The starting design is a 63-residue minibinder that rests its first and third helices against a cyclophilin-like protein from Cohaesibacter. All structures and all shifts in binding described here come from computation, not experiment.

Target sequence: MLVIASVGTSGAKAEEGKTKAMATETRITLTIKGTVINAVLNDSKTAKDLLDRLPLTLQLQGYEFDFCGVMPEGLAYKESDATTGWKNGDIAFGPGANWFTILYGGEEQSGDSGPLVKFGRISDPLSRLDALPRSISVTLAKAD

Starting design: MSVDEIKKILQEFLVNVTEIPDSVLEEIIADVERYAEESKSADVKDLERLLDRALIKIEELRQ

A model of the two together, with the target as the first chain:
Amino acid sequence: MLVIASVGTSGAKAEEGKTKAMATETRITLTIKGTVINAVLNDSKTAKDLLDRLPLTLQLQGYEFDFCGVMPEGLAYKESDATTGWKNGDIAFGPGANWFTILYGGEEQSGDSGPLVKFGRISDPLSRLDALPRSISVTLAKAD
Amino acid sequence: MSVDEIKKILQEFLVNVTEIPDSVLEEIIADVERYAEESKSADVKDLERLLDRALIKIEELRQ
Repeated sequence: MLVIASVGTSGAKAEEGKTKAMATETRITLTIKGTVINAVLNDSKTAKDLLDRLPLTLQLQGYEFDFCGVMPEGLAYKESDATTGWKNGDIAFGPGANWFTILYGGEEQSGDSGPLVKFGRISDPLSRLDALPRSISVTLAKAD
Repeated sequence: MSVDEIKKILQEFLVNVTEIPDSVLEEIIADVERYAEESKSADVKDLERLLDRALIKIEELRQ
């Protein structure tokens, strides 16, 4: 726990006054061969749509800042939820070509990038992604 | 080919690993290059990224 995470930097990140947003989040797992990575989805329209499709296996390719692939069918989203920029750890949907992406780098250069619908986050340390090969098959499933 | 036609071909390839004939792929490359010279629209940027991913996947499959 960061002592100042909710006051200075963290408090300004996403939703001011929504310190309980994590309590409404749904836990999922990302399984790549033998590796299980924990994540959470928020309560957005996009997150709810993904949950209804789980379990789901996606083919992702690794790039400088993300693992990214194309979904068979796009996710539902509110147009206002599609915004530029990201934070490292975001799980997002790109409406233009049905992109599914796990963003692990480049947040400081991301301001003009997108738009993406950020609908979840990796909850494990991002360094766990470092050992993965560039091409991965990821199975997304509800935790529990 | 139009932007929408190319997008659908590349999306289907990346999702289902469908076959793209070499002559069609050459046409796609040329058309995407032309579109990228003419426009910086989000649609064309998506097209460039889709092509990039398709070419990486094709190269991997040929190994």

On helix 1, the binder's Lys7, Gln11, Leu14 and Val15 face the target's strand residue Val70 and loop residues Gly96, Ala97 and Pro72. On helix 3, Asp46, Arg49, Leu50, Arg53, Ile56 and Glu60 run past the target's Trp99, Asp66, Cys68 and Tyr63 to Gln61 and Ser135. Each swap is made in the binder and compared with the parent sequence, the best design so far.

## Design 1: p.Arg53Asn

Arg53, on helix 3, lies against the target's Tyr63, Cys68 and Trp99. With asparagine there, the design is predicted to bind far worse, and it has no dependable placement. Asparagine is probably too short to reach across this gap.

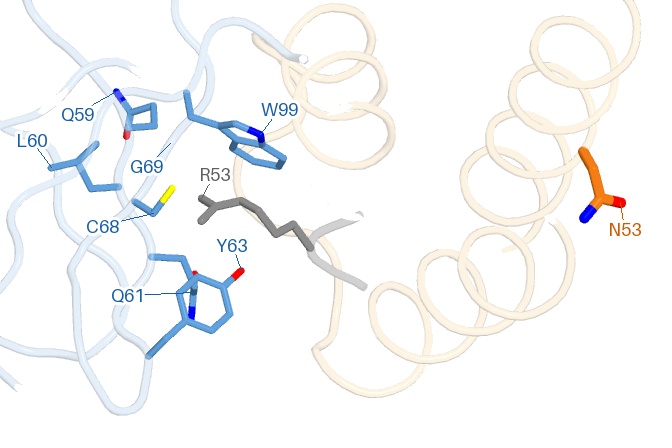
Overlay of p.Arg53Asn on the parent's pose, with the old side chain gray, the new one orange and target residues, including Tyr63, Cys68 and Trp99, blue. The close-ups each come from a single predicted structure, whose polar contacts are dashed; a bond that most other predictions lack is treated as absent in the text.

## Design 2: p.Val15Ile

Val15, on helix 1, touches the target's Val70 and Pro72. The isoleucine version comes out behind in the prediction. Its pose is uncertain, but the extra carbon may crowd a tight spot.

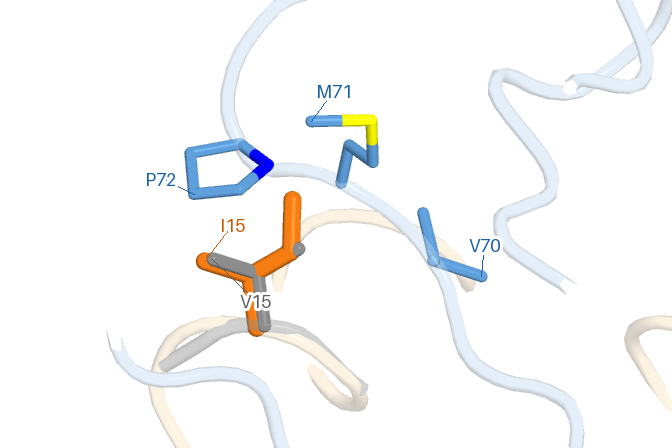
Overlay of p.Val15Ile near target Val70 and Pro72.

## Design 3: p.Leu50Met

Leu50, on helix 3, nestles against the target's Ala97 and Trp99. Methionine is predicted to bind worse, with no reliable contacts to read. It keeps the hydrophobic character, so the cost may lie in its greater flexibility and different shape.

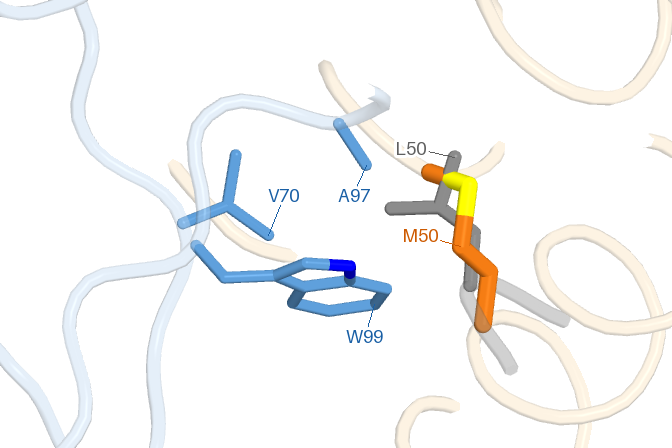
Close-up of p.Leu50Met with target Val70, Ala97 and Trp99.

## Design 4: p.Leu50Ile

The same leucine, over target Ala97 and Trp99, becomes its isomer. This design falls far behind in the prediction and cannot be placed with confidence. Isoleucine branches closer to the backbone, which probably fits both the helix and this surface less well.

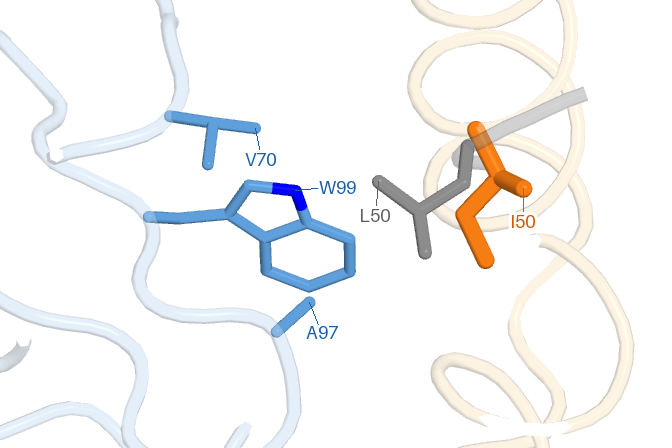
Close-up of p.Leu50Ile beside target Ala97 and Trp99.

## Design 5: p.Arg49Ser

Arg49, on helix 3, forms a salt bridge with the target's Asp66 and leans on Trp99. Predicted binding is far worse with serine, and the docking is unresolved. Serine likely lacks the length and charge to replace either interaction.

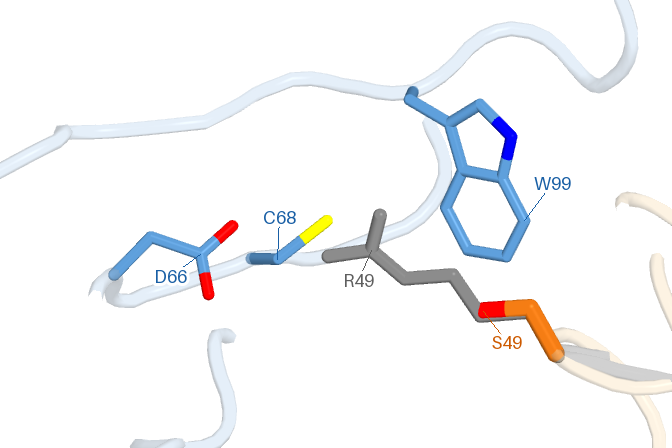
Overlay of p.Arg49Ser facing target Asp66, Cys68 and Trp99.

## Design 6: p.Leu50Gln

Here an amide replaces the leucine that covers target Ala97 and Trp99. The design is predicted to bind far worse. No trustworthy pose emerges, though burying a polar group against these nonpolar side chains is a plausible penalty.

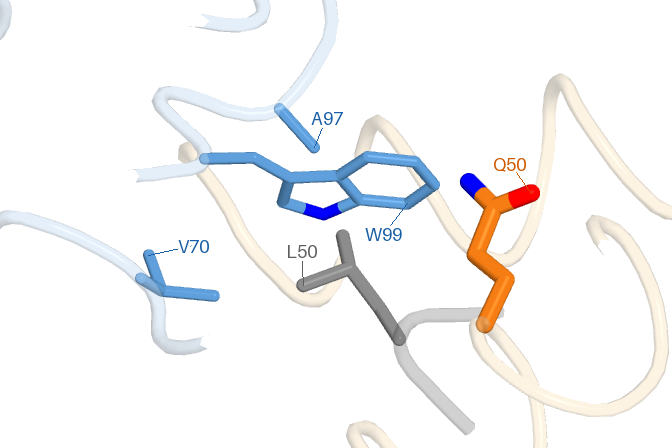
Close-up of p.Leu50Gln against target Ala97 and Trp99.

## Design 7: p.Val15Ala

This swap trims the valine that meets target Val70 and Pro72. It comes out ahead in the prediction and becomes the parent sequence.

Ala15 keeps only the Val70 contact. Elsewhere, the binder's Leu14 reaches target Trp99, Asn16 meets Gln59, and Arg53 gains a backbone hydrogen bond with Tyr63, while Asp46 loses its hydrogen bond to Trp99. The smaller side chain may let helix 1 settle closer, consistent with isoleucine's setback.

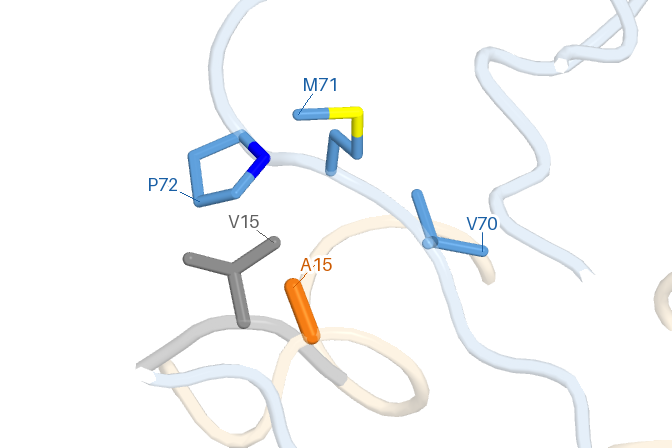
Close-up of p.Val15Ala with target Val70, Met71 and Pro72.

## Design 8: p.Lys7Phe

Lys7, on helix 1, hydrogen-bonds to the backbone of the target's Gly96. Phenylalanine is predicted to bind far worse, leaving the binder's position in doubt. Its ring has no donor for that bond, which may explain the loss.

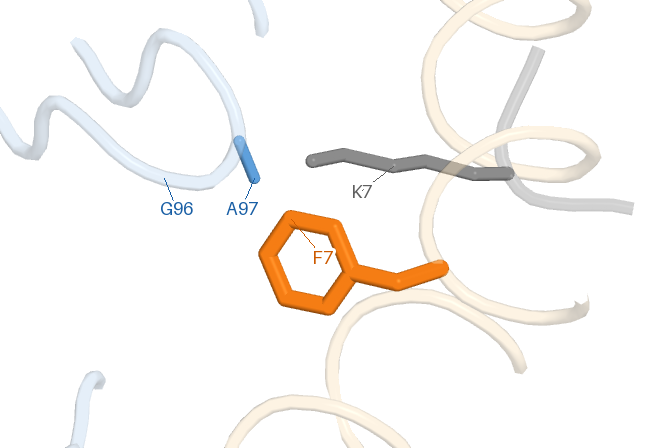
Close-up of p.Lys7Phe beside target Gly96 and Ala97.

## Design 9: p.Gln11Ile

One turn along, Gln11 rests on the target's Val70 and hydrogen-bonds to the Ala97 backbone. Isoleucine puts the design far behind in the prediction, without a settled pose. It could supply nonpolar contact, but would presumably leave that backbone without a partner.

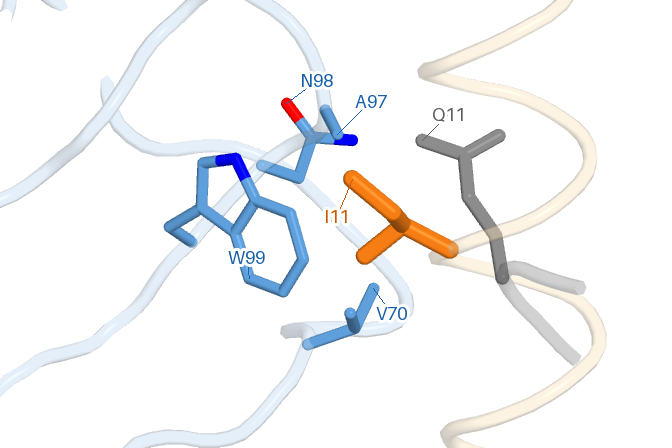
Overlay of p.Gln11Ile among target Val70, Ala97 and Trp99.

## Design 10: p.Leu50Glu

Leu50, which faces target Ala97 and Trp99, now becomes acidic. The result is predicted to bind far worse, and its orientation is unclear. Stripping water from a carboxylate on a hydrophobic patch is probably costly, echoing the glutamine result.

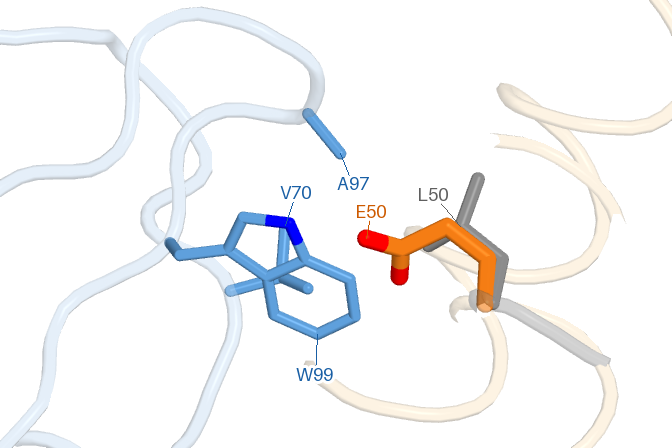
Overlay of p.Leu50Glu next to target Ala97 and Trp99.

## Design 11: p.Ala15Ser

The parent's Ala15 touches target Val70, and this swap adds a hydroxyl. Serine comes out far behind in the prediction, with no credible complex to inspect. Small size is apparently not enough: serine is polar and also stabilizes helices less well than alanine.

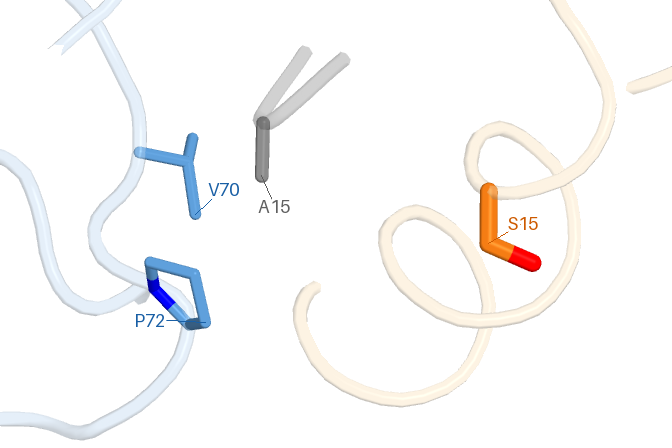
Overlay of p.Ala15Ser near target Val70 and Pro72.

## Design 12: p.Arg53Lys

In the current parent, Arg53 contacts target Tyr63, Cys68 and Trp99, makes the backbone hydrogen bond with Tyr63, and pairs with Asp66. Lysine is predicted to bind far worse and gives no firm pose. Positive charge alone seems insufficient, perhaps because lysine lacks a flat tip with several hydrogen-bonding atoms.

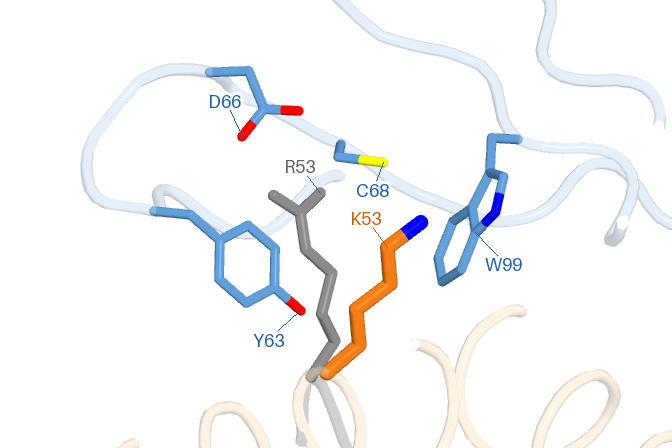
Overlay of p.Arg53Lys with target Tyr63, Asp66, Cys68 and Trp99.

## Design 13: p.Asp46Asn

Asp46, on helix 3, now sits against just the target's Gly96. Its neutral counterpart lands far behind in the prediction and cannot be reliably docked. That modest contact does not explain so large a drop, though the negative charge may matter.

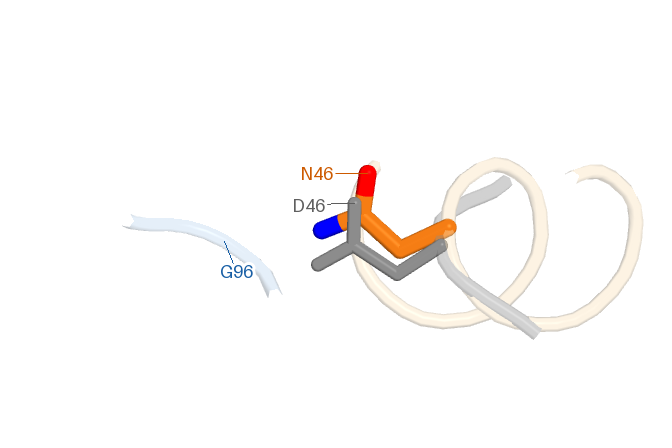
Overlay of p.Asp46Asn beside target Gly96.

## Design 14: p.Ile56Leu

Ile56, farther along helix 3, lies on the ring of the target's Tyr63. With leucine, the design is predicted to bind far worse. The arrangement is uncertain, but since the two residues are isomers, shape is the likely issue.

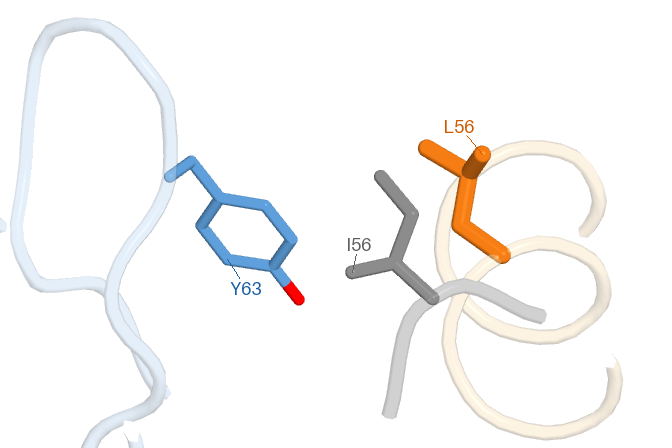
Close-up of p.Ile56Leu against target Tyr63.

## Design 15: p.Arg49Val

Arg49 only grazes target Trp99 in this parent. Valine comes out far behind in the prediction, with no convincing placement. So light a contact does not account for that, but valine, like serine, removes a long, positive side chain near the target's Asp66.

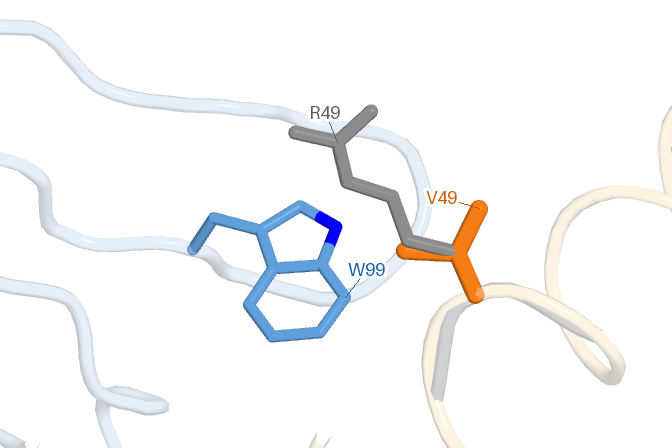
Overlay of p.Arg49Val near target Trp99.

## Design 16: p.Glu60Tyr

Glu60, near the end of helix 3, brushes the target's Gln61 and Arg134. Predicted binding is far worse with tyrosine, and the pose is unreliable. The contacts say little, although losing a negative charge near Arg134 or adding bulk could contribute.

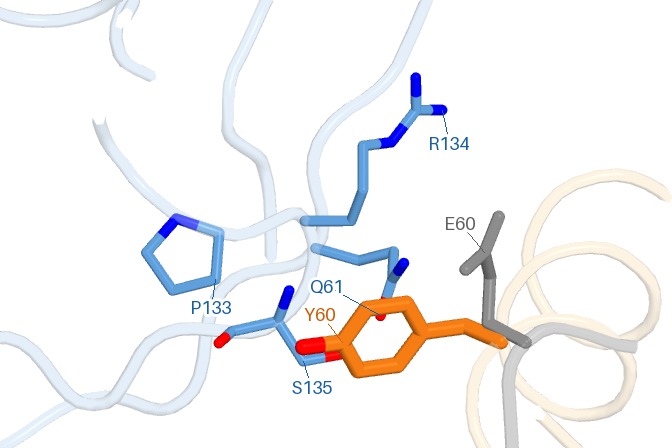
Overlay of p.Glu60Tyr with target Gln61, Arg134 and Ser135.

## Design 17: p.Asp46Val

The aspartate beside target Gly96 becomes a branched hydrophobic residue. This design is predicted to bind far worse and finds no well-defined position. Valine and asparagine both remove the carboxylate, suggesting that it does more than its contacts reveal.

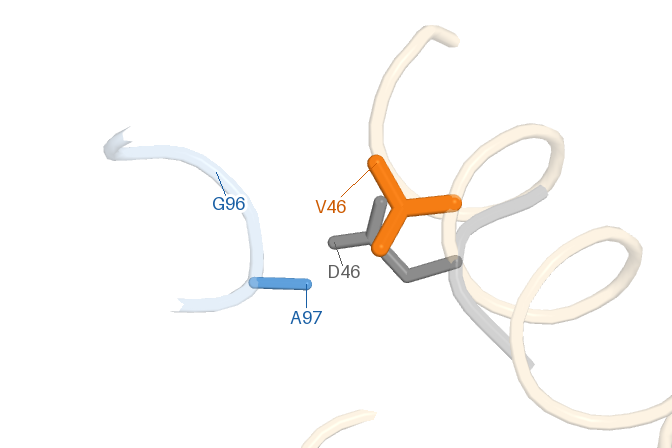
Close-up of p.Asp46Val with target Gly96 and Ala97.

## Design 18: p.Arg53Gln

Glutamine replaces the arginine that touches target Tyr63, Cys68 and Trp99, has a backbone hydrogen bond with Tyr63, and salt-bridges to Asp66. The design comes out far ahead in the prediction and becomes the parent sequence.

The binder shifts. Gln53 rests against target Gln61 and hydrogen-bonds to Tyr63 and the Cys68 backbone. The binder's Arg49 takes over the Asp66 salt bridge and meets Tyr63, and Asp46 regains its hydrogen bond to Trp99. Helix 1 gives up the contacts of Leu14 with target Trp99, Ala15 with Val70, and Asn16 with Gln59.

Glutamine probably combines the necessary reach with a tip that both donates and accepts hydrogen bonds. Asparagine, tried on the earlier parent, offers the same amide on a shorter arm, while lysine can only donate.

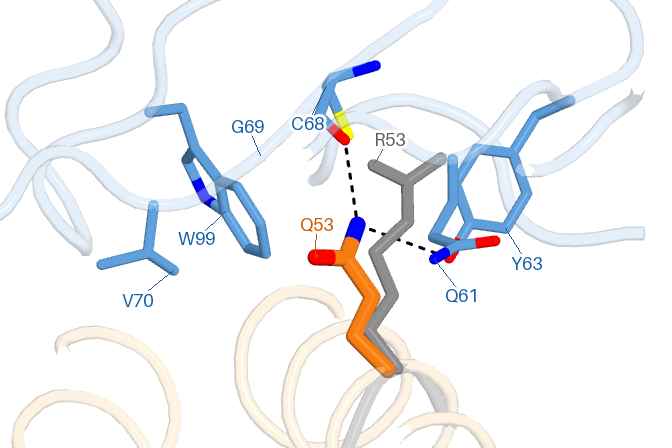
Close-up of p.Arg53Gln with target Gln61, Tyr63, Cys68 and Trp99, the old binder overlaid on the new pose.

## What the predictions favor

The best design overall is p.Val15Ala/p.Arg53Gln, which is predicted to bind far better than the start and has a confidently modelled interface.

Final sequence: MSVDEIKKILQEFLANVTEIPDSVLEEIIADVERYAEESKSADVKDLERLLDQALIKIEELRQ

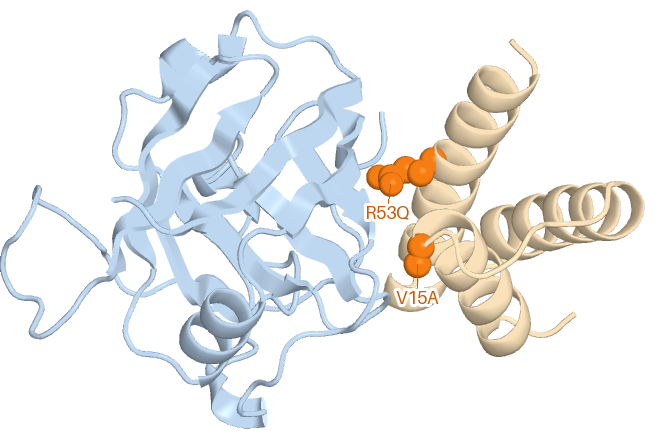
The whole final complex, with the target pale blue, the binder pale orange and the side chains changed from the start as orange spheres.

On the binder's helix 3, the predictions favor leucine at 50 over the target's Ala97 and Trp99, and glutamine at 53 to bond with Tyr63 and the Cys68 backbone. Around them, a long, positive Arg49 pairs with target Asp66, and acidic residues at 46 and 52 hydrogen-bond to Trp99 and Tyr63 respectively, though 52 is never varied. Isoleucine is preferred to leucine at 56, which ends up against target Gln61, and glutamate to tyrosine at 60.

On helix 1, positions 7 and 11 appear to need hydrogen-bond donors for the target's backbone at Gly96 and Ala97. Leu14 covers target Val70, and position 15, finally against Pro72, does best small and nonpolar.

The predictions argue against polar groups at 15 or 50, extra bulk at 15, hydrophobic replacements at 7 or 11, short side chains at 49 or 53, and loss of the charge at 46. Even conservative swaps, such as leucine to isoleucine or arginine to lysine, are predicted to be costly on this surface.